# Varying a nanobody against the roco10 RGS domain

Our target is the RGS domain of the probable inactive serine/threonine-protein kinase roco10, from Dictyostelium discoideum.

Target sequence: MVVLNNKQSTTYKAFYTHMQSEFNEENLMFYEAIKTFKSLPNQTPDDREIIKIQSKKIYQVFIGENAPKEINLPFLLKKELKNKIDFPDGPSVTVFNDTLTFVISSIEDSFHRFKFTVPTTNKNG

Starting nanobody: EVQLLESGGGLVQPGGSLRLSCAASGFPLILFAMSWVRQAPGKGPEWVSGIDVFDGSTYYADSVQGRFTISRDNSKNTLYLQMNSLRAEDTAVYYCARYNLLDLVPPGNLRYISSRGQGTLVTVSS

Predicted complex (target, then binder):
Amino acid sequence: MVVLNNKQSTTYKAFYTHMQSEFNEENLMFYEAIKTFKSLPNQTPDDREIIKIQSKKIYQVFIGENAPKEINLPFLLKKELKNKIDFPDGPSVTVFNDTLTFVISSIEDSFHRFKFTVPTTNKNG
Amino acid sequence: EVQLLESGGGLVQPGGSLRLSCAASGFPLILFAMSWVRQAPGKGPEWVSGIDVFDGSTYYADSVQGRFTISRDNSKNTLYLQMNSLRAEDTAVYYCARYNLLDLVPPGNLRYISSRGQGTLVTVSS
Repeated sequence: MVVLNNKQSTTYKAFYTHMQSEFNEENLMFYEAIKTFKSLPNQTPDDREIIKIQSKKIYQVFIGENAPKEINLPFLLKKELKNKIDFPDGPSVTVFNDTLTFVISSIEDSFHRFKFTVPTTNKNG
Repeated sequence: EVQLLESGGGLVQPGGSLRLSCAASGFPLILFAMSWVRQAPGKGPEWVSGIDVFDGSTYYADSVQGRFTISRDNSKNTLYLQMNSLRAEDTAVYYCARYNLLDLVPPGNLRYISSRGQGTLVTVSS
């Protein structure tokens, strides 16, 4: 996602505001949460414990029953995720990859609309 | 690019107060766990306070509990540390830090800091 790698904080804030206007900010929040999660080190037992804790937090916030920032996912995908997260040894840092694929298209659609709402001086496309 | 710029440090008498600010750019502050870390002259870094993503749960080192308050203003993309009842041992350079974590559990871990600013000096002296 080119926009999500944008280093200009003003542009990123503008896109976040645009996502809010489309009631889609939960998907962007989820995307950033997964990006952070996938960057976690996994070299020590403490790292493994952190991965377990963070995966359960992500599920609680975005996916589980009564999630405060619920994203729109098929029930089967939610169920499969919960089983993987509850595995005794905990999940890998890639556990949310299938879920992430599901939300990326919505974020990309919103970004295309965002590009049409900003002034351009020399547009390449 | 992620940038963190601390300000608000200075010279203050014991028992006084200061408010530190950290202006964040390159990312929405609300999406990342944040903390304040301090480093006294000749000492290693010490975690001071942190704030979680989403529900905004706050955490404090025992040495500052009840005296310091971490907060954030998402509209200004700014993190704050209100420091009251300052003591000489609070003298340090204070750094704003961004984590590669959503939840600061367990709190106080410096391992997962991904970015920090240049710091702001707080001197507590008569």

Every structure and outcome here is a computed prediction, not a laboratory measurement.

## Trial 1: p.Gly26Asn

Given p.Gly26Asn, we expect binding about equal to that of the reference, meaning the best design so far, which for now is the starting nanobody. Gly26, in the binder's CDR1 loop, only grazes target Lys7. Asparagine also brushes target Gln8, Ser9 and Lys13, but none of these becomes a firm contact, which may be why it adds nothing. We keep glycine.

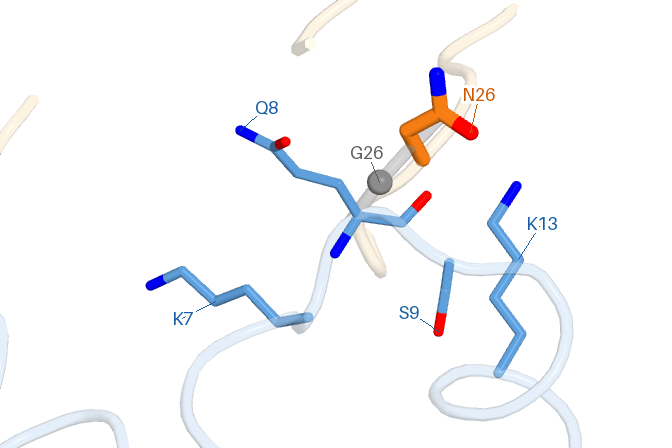
Here is p.Gly26Asn, with the old residue in gray, the new one in orange, and target Lys7, Gln8, Ser9 and Lys13 in blue. Dashes in these pictures mark polar contacts in a single prediction; a bond that most other predictions lack is treated as absent in the text.

## Trial 2: p.Pro28Leu

Here's the takeaway for p.Pro28Leu: predicted binding improves. Proline at this CDR1 position has no lasting contact with the target, whereas leucine settles against target Tyr12, Lys13 and Tyr16. Tyrosine rings and the carbon stem of a lysine make good partners for a nonpolar side chain, so the gain plausibly comes from covering that surface. This variant becomes the reference.

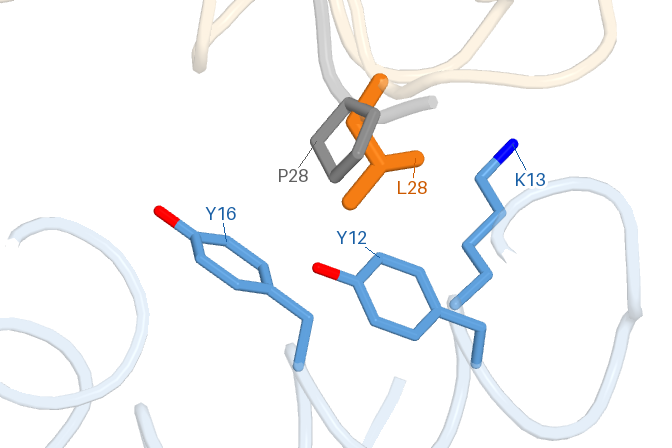
We see p.Pro28Leu beside target Tyr12, Lys13 and Tyr16.

## Trial 3: p.Asn100Glu

We put p.Asn100Glu down as worse than the reference in predicted binding. In the binder's CDR3, Asn100 hydrogen-bonds to target Ser39. Glutamate bonds to target Thr36 instead, and binder Arg111 picks up contact with target Pro41. One reading is that the new bond does not repay the cost of drawing a charged group partly out of water. Asparagine stays.

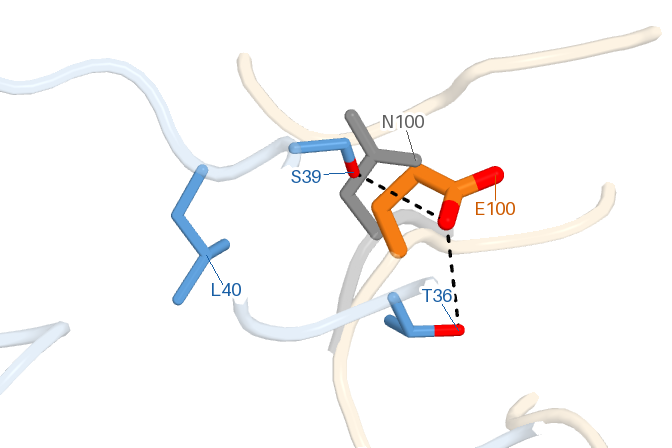
Target Thr36, Ser39 and Leu40 are drawn around p.Asn100Glu.

## Trial 4: p.Leu102Asn

Compared with the reference, p.Leu102Asn produces far looser predicted binding. Leu102, in CDR3, rests its side chain on target Ala33 and Ile58, while a backbone hydrogen bond ties it to target Gln54. With asparagine, the nanobody cannot be placed reliably, so we have no new contacts to read. The two side chains are similar in size, which suggests that the trouble is a polar amide on a nonpolar patch. We keep leucine.

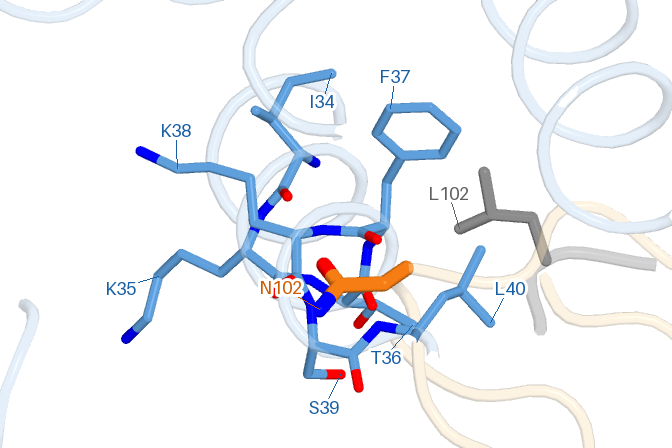
The p.Leu102Asn variant is laid onto the reference's pose, beside target residues Ile34 through Leu40.

## Trial 5: p.Tyr112Lys

The computed affinity of the p.Tyr112Lys variant comes out far behind the reference. Tyr112, further along CDR3, does two jobs: it lies against target Pro41 and Ile50, and it hydrogen-bonds to target Asp47. You might imagine lysine pairing with that aspartate, but the variant yields no trustworthy arrangement of the complex. A flexible, charged chain is probably a poor substitute for the broad ring, and tyrosine stays.

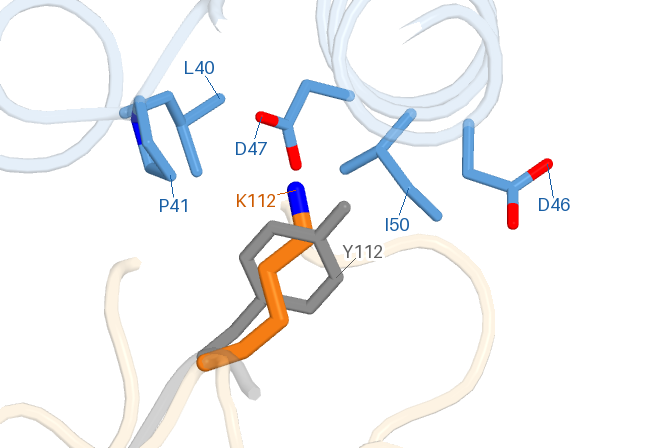
Overlaid on the reference's pose, p.Tyr112Lys appears with target Leu40, Pro41, Asp46, Asp47 and Ile50.

## Trial 6: p.Leu102Trp

Given p.Leu102Trp, we expect diminished binding. Tryptophan retains leucine's contacts with target Ala33 and Ile58 and the backbone bond to Gln54, and extends to target Lys57, Val61 and Phe62. Binder Arg111 also meets target Pro41. Notice that touching more of the target need not mean fitting it better. The large ring may crowd this site, although the contacts alone do not explain the loss. The reference stands.

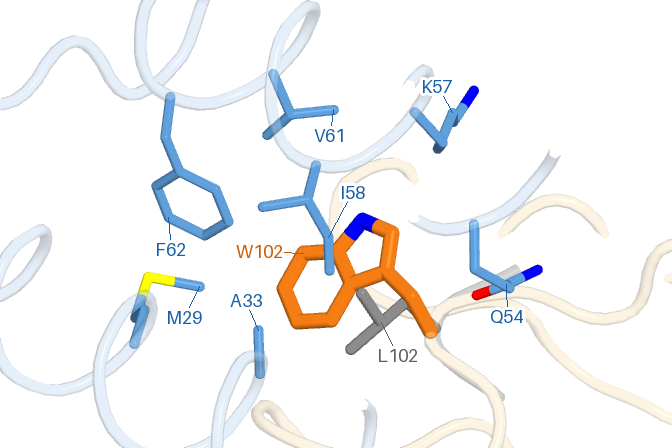
This view shows p.Leu102Trp among target Met29, Ala33, Gln54, Lys57, Ile58, Val61 and Phe62.

## Trial 7: p.Phe32His

The takeaway for p.Phe32His is that predicted binding holds steady. The binder's Phe32, in CDR1, only skims target Glu32 and Thr36, while histidine sits more firmly against Thr36. A smaller, more polar ring therefore seems acceptable here, but the closer contact brings no clear advantage. We stay with phenylalanine.

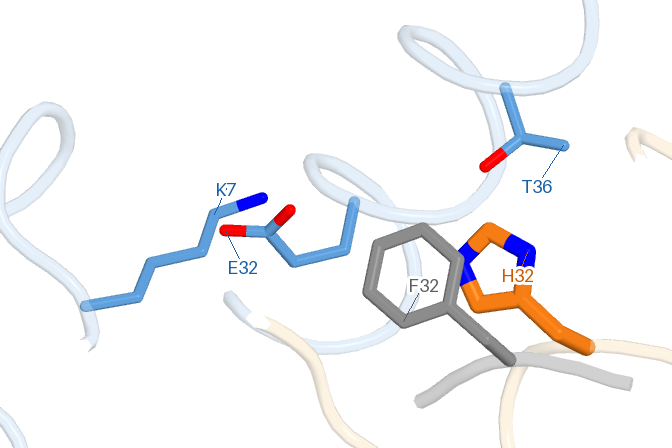
We see p.Phe32His with target Lys7, Glu32 and Thr36.

## Trial 8: p.Gly26Ala

We mark p.Gly26Ala as equivalent to the reference in modelled binding. Back in CDR1, glycine's glancing contact with target Lys7 becomes an equally light touch on target Lys7 and Ser9. The added methyl group apparently buries too little surface to matter, so we do not carry the replacement forward.

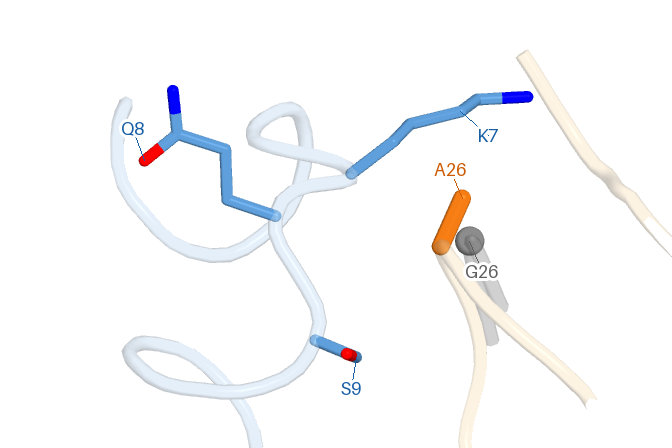
Target Lys7, Gln8 and Ser9 are shown near p.Gly26Ala.

## Trial 9: p.Arg111His

Putting p.Arg111His into the binder produces looser predicted binding than the reference. Arg111, in CDR3, forms a salt bridge with target Asp47, and histidine finds no consistent partner on the target. It is shorter than arginine and mostly uncharged at neutral pH, so it likely lacks both the reach and the charge for that pairing. Arginine stays.

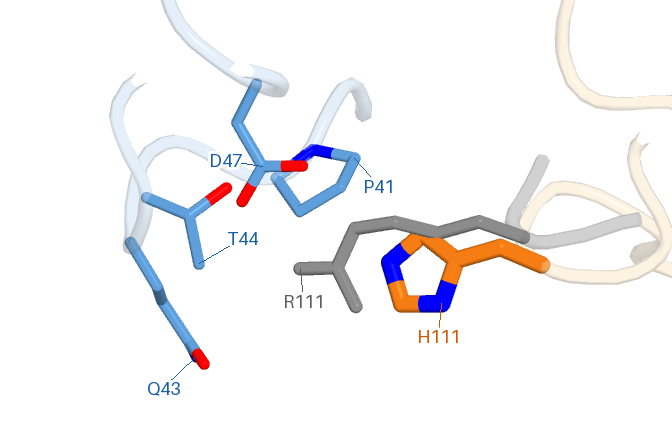
Here p.Arg111His appears with target Pro41, Gln43, Thr44 and Asp47.

## Trial 10: p.Asn100Leu

Set against the reference, the predicted affinity of p.Asn100Leu comes out even. This CDR3 position gives up its hydrogen bond to target Ser39 and leans on target Thr36 instead, while binder Arg111 gains contact with target Pro41. The bond thus looks replaceable by packing, which supports the idea that glutamate's problem is its charge. We keep asparagine.

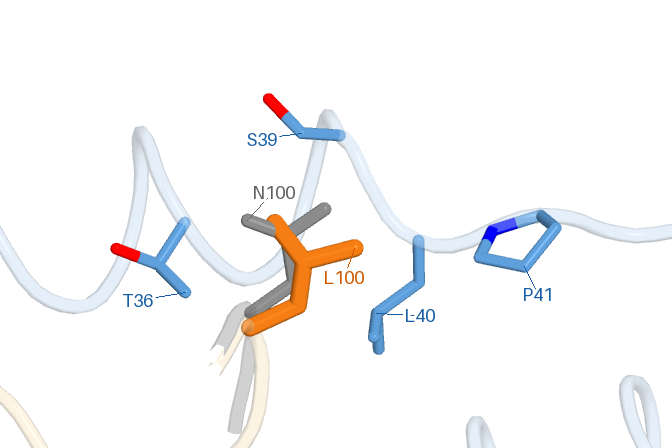
This close-up places p.Asn100Leu beside target Thr36, Ser39, Leu40 and Pro41.

## Trial 11: p.Phe54Leu

With p.Phe54Leu, we expect binding to weaken. In the reference, Phe54 of CDR2 spreads across target Met29, Val61 and Phe62. Leucine keeps Val61 and adds target Lys57, but lets go of Met29 and Phe62. A new contact between binder Leu31 and target Tyr12 does not make up the difference. Methionine and phenylalanine both pair well with aromatic rings, so being nonpolar may not be enough here. Phenylalanine stays.

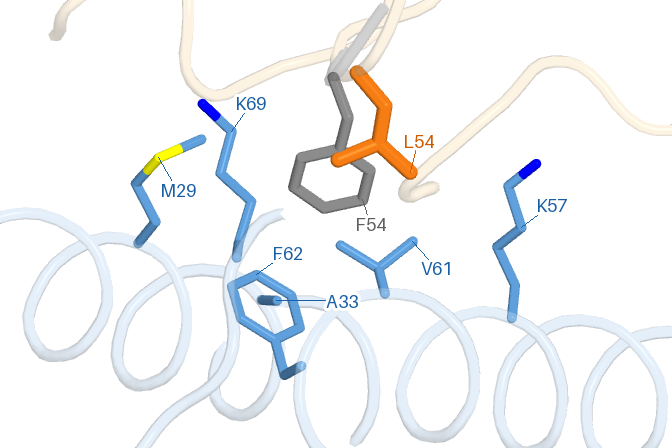
We see p.Phe54Leu among target Met29, Ala33, Lys57, Val61, Phe62 and Lys69.

## Trial 12: p.Tyr112Thr

For p.Tyr112Thr, the message is that predicted binding deteriorates sharply. Tyrosine engages target Pro41, Ile50 and Asp47, but with threonine we get no dependable placement of the nanobody. Threonine still offers a hydroxyl, though on a much shorter side chain. Taken with the lysine result, this suggests that CDR3 needs the ring's surface and reach here. We keep tyrosine.

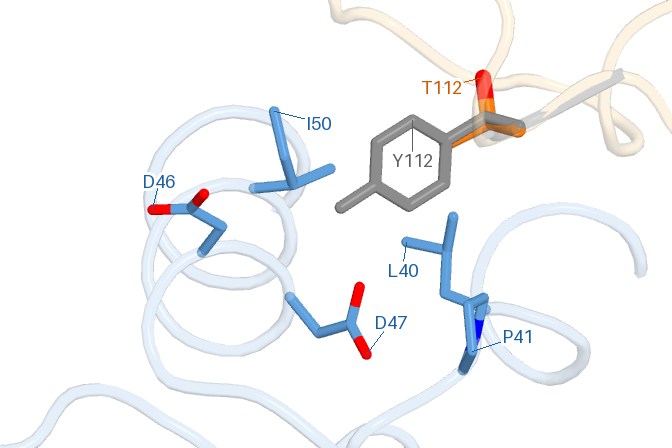
The p.Tyr112Thr variant is superimposed on the reference's pose, with target Leu40, Pro41, Asp46, Asp47 and Ile50.

## Trial 13: p.Gly26Gln

We put p.Gly26Gln down as level with the reference in predicted binding. Where glycine brushes target Lys7, the much longer glutamine still makes only faint contact with target Lys7 and Ser9. Asparagine, alanine and glutamine now tell the same story: this CDR1 position seems to lie on the rim of the interface. Glycine remains.

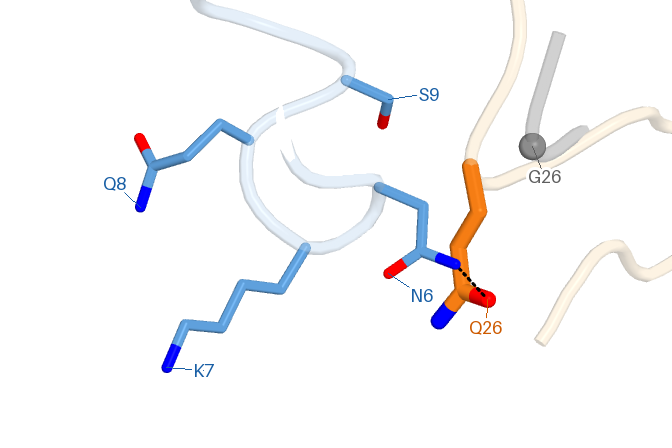
Target Asn6, Lys7, Gln8 and Ser9 are drawn alongside p.Gly26Gln.

## Trial 14: p.Leu31Ile

Compared with the reference, p.Leu31Ile produces looser modelled binding. At this CDR1 position, leucine and isoleucine both lie against target Met29 and Glu32, so their own contacts do not explain the drop. Nearby, binder Phe32 gains packing against target Thr36, and binder Leu28 loses target Lys13. Moving the side chain's branch closer to the backbone may shift the loop unfavorably. We set this replacement aside.

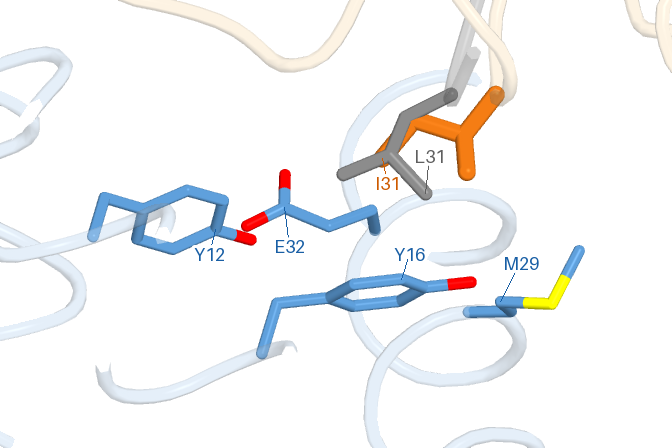
Here is p.Leu31Ile with target Tyr12, Tyr16, Met29 and Glu32.

## Trial 15: p.Leu102Ser

The expected affinity of the p.Leu102Ser variant falls far behind the reference. Leucine holds CDR3 against target Ala33 and Ile58, whereas the serine complex is too uncertain for us to assign contacts. Serine is small and polar, and its result echoes asparagine's. We can infer that this patch of the target needs a nonpolar partner. The reference is unchanged.

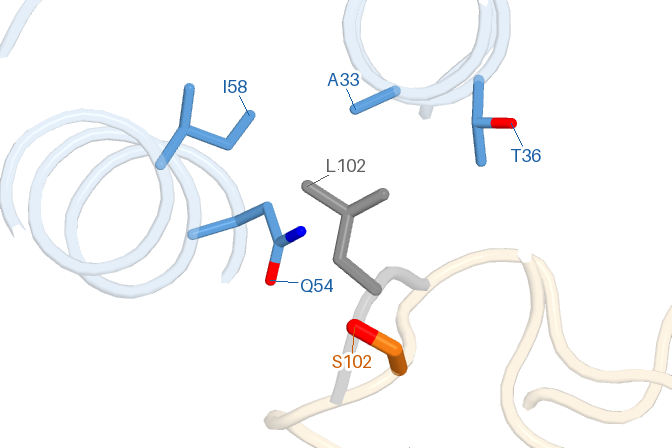
Laid onto the reference's pose, p.Leu102Ser is shown with target Ala33, Thr36, Gln54 and Ile58.

## Trial 16: p.Leu102Val

Given p.Leu102Val, we expect improved binding. Valine preserves leucine's contacts with target Ala33 and Ile58 and the backbone bond to Gln54, and adds target Thr36. Elsewhere, binder Phe54 loses contact with target Met29. Since polar residues fare badly at this CDR3 position and bulky tryptophan also loses ground, a compact nonpolar side chain appears to fit best. This variant becomes the reference, carrying Leu28 and Val102.

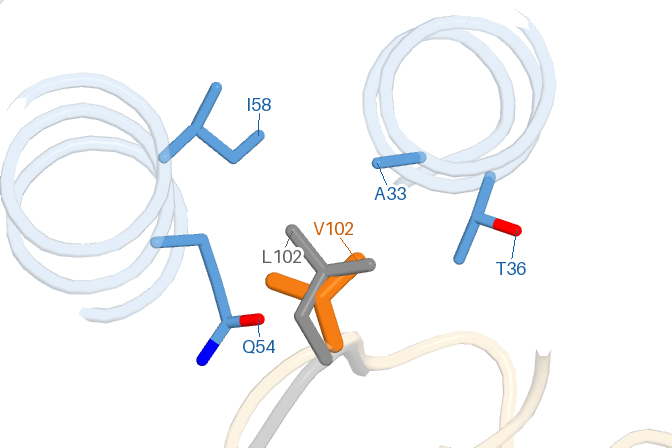
We see p.Leu102Val beside target Ala33, Thr36, Gln54 and Ile58.

## Trial 17: p.Leu31Phe

Here's the takeaway for p.Leu31Phe: computed binding improves. Phenylalanine keeps leucine's contacts with target Met29 and Glu32 and also reaches the target's Tyr12, Tyr16 and Leu28. Meanwhile, the binder's own Leu28 gives up target Tyr16, and binder Phe54 gains target Lys69. The ring probably lets CDR1 fill an aromatic, nonpolar surface that neither leucine nor isoleucine spans. We carry this replacement into the reference.

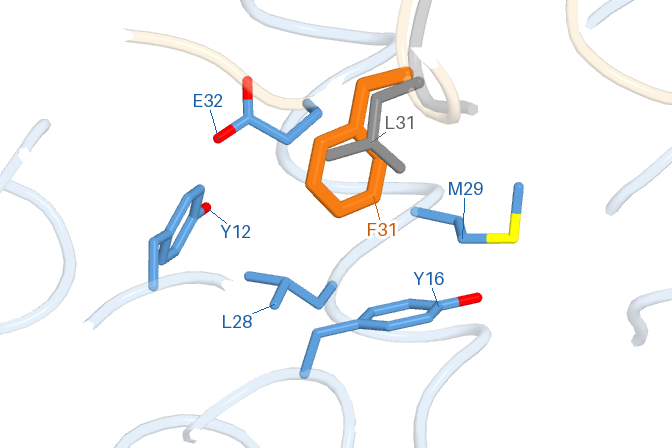
This view shows p.Leu31Phe among target Tyr12, Tyr16, Leu28, Met29 and Glu32.

## Trial 18: p.Asp103Arg

We mark p.Asp103Arg as equivalent to the reference in predicted binding. Despite the reversed charge, both residues at this CDR3 position rest against target Lys57 and make a backbone hydrogen bond to target Gln54. Neither contact requires a particular charge, which may explain the tolerance. Elsewhere, binder Phe54 regains target Met29, and binder Val102 loses target Thr36. We keep aspartate.

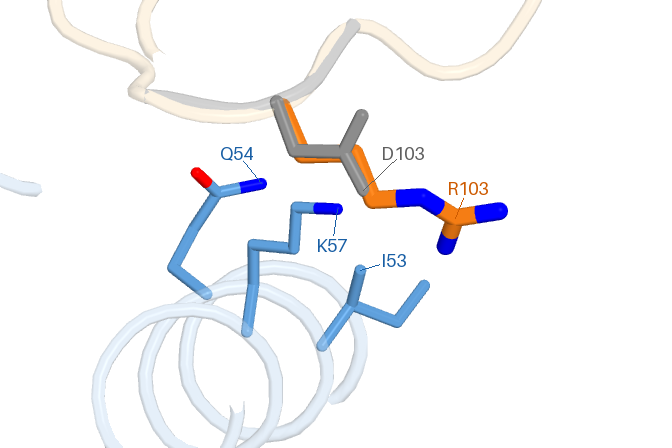
Target Ile53, Gln54 and Lys57 are drawn around p.Asp103Arg.

## What this target wants from a binder

The best design overall is the one from trial 17, combining p.Pro28Leu, p.Leu102Val and p.Leu31Phe. Its predicted binding is far better than the starting nanobody's, and its interface is modelled with confidence.

Final nanobody: EVQLLESGGGLVQPGGSLRLSCAASGFLLIFFAMSWVRQAPGKGPEWVSGIDVFDGSTYYADSVQGRFTISRDNSKNTLYLQMNSLRAEDTAVYYCARYNLVDLVPPGNLRYISSRGQGTLVTVSS

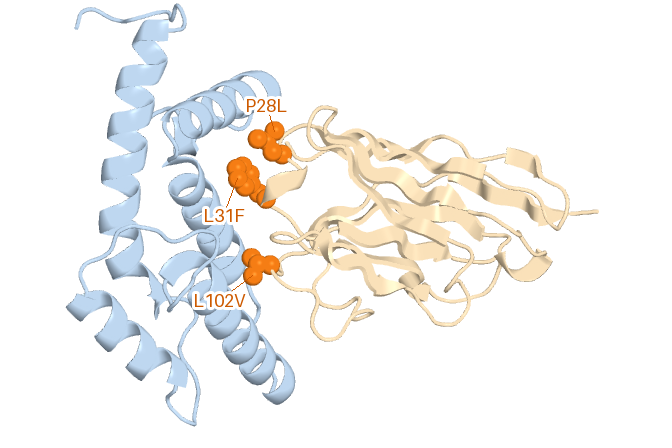
The whole final complex shows the target in pale blue, the binder in pale orange, and the side chains that differ from the start as orange spheres.

The predictions favor well-fitted nonpolar side chains against the target's helices. In CDR1, that means leucine at 28, beside target Ser9, Tyr12 and Lys13, and phenylalanine at 31, spanning target Tyr12, Tyr16, Leu28, Met29 and Glu32. In CDR2, they favor an aromatic ring at 54, against target Val61 and Phe62.

In CDR3, they favor a compact nonpolar residue at 102, with valine the best of those tried against target Ala33, Thr36 and Ile58. They also favor tyrosine at 112, covering target Pro41 and Ile50, and arginine at 111, with both engaging target Asp47. Binder positions 26, 32 and 103 tolerate the replacements we see here without gain, and 100 accepts asparagine or leucine.

Above all, the predictions steer us away from polar residues at binder position 102 and from giving up the tyrosine at 112. They also disfavor tryptophan at 102, glutamate at 100, isoleucine at 31, leucine at 54 and histidine at 111. Across these models, added contact seems to help only when the side chain's size and chemistry suit the surface it meets.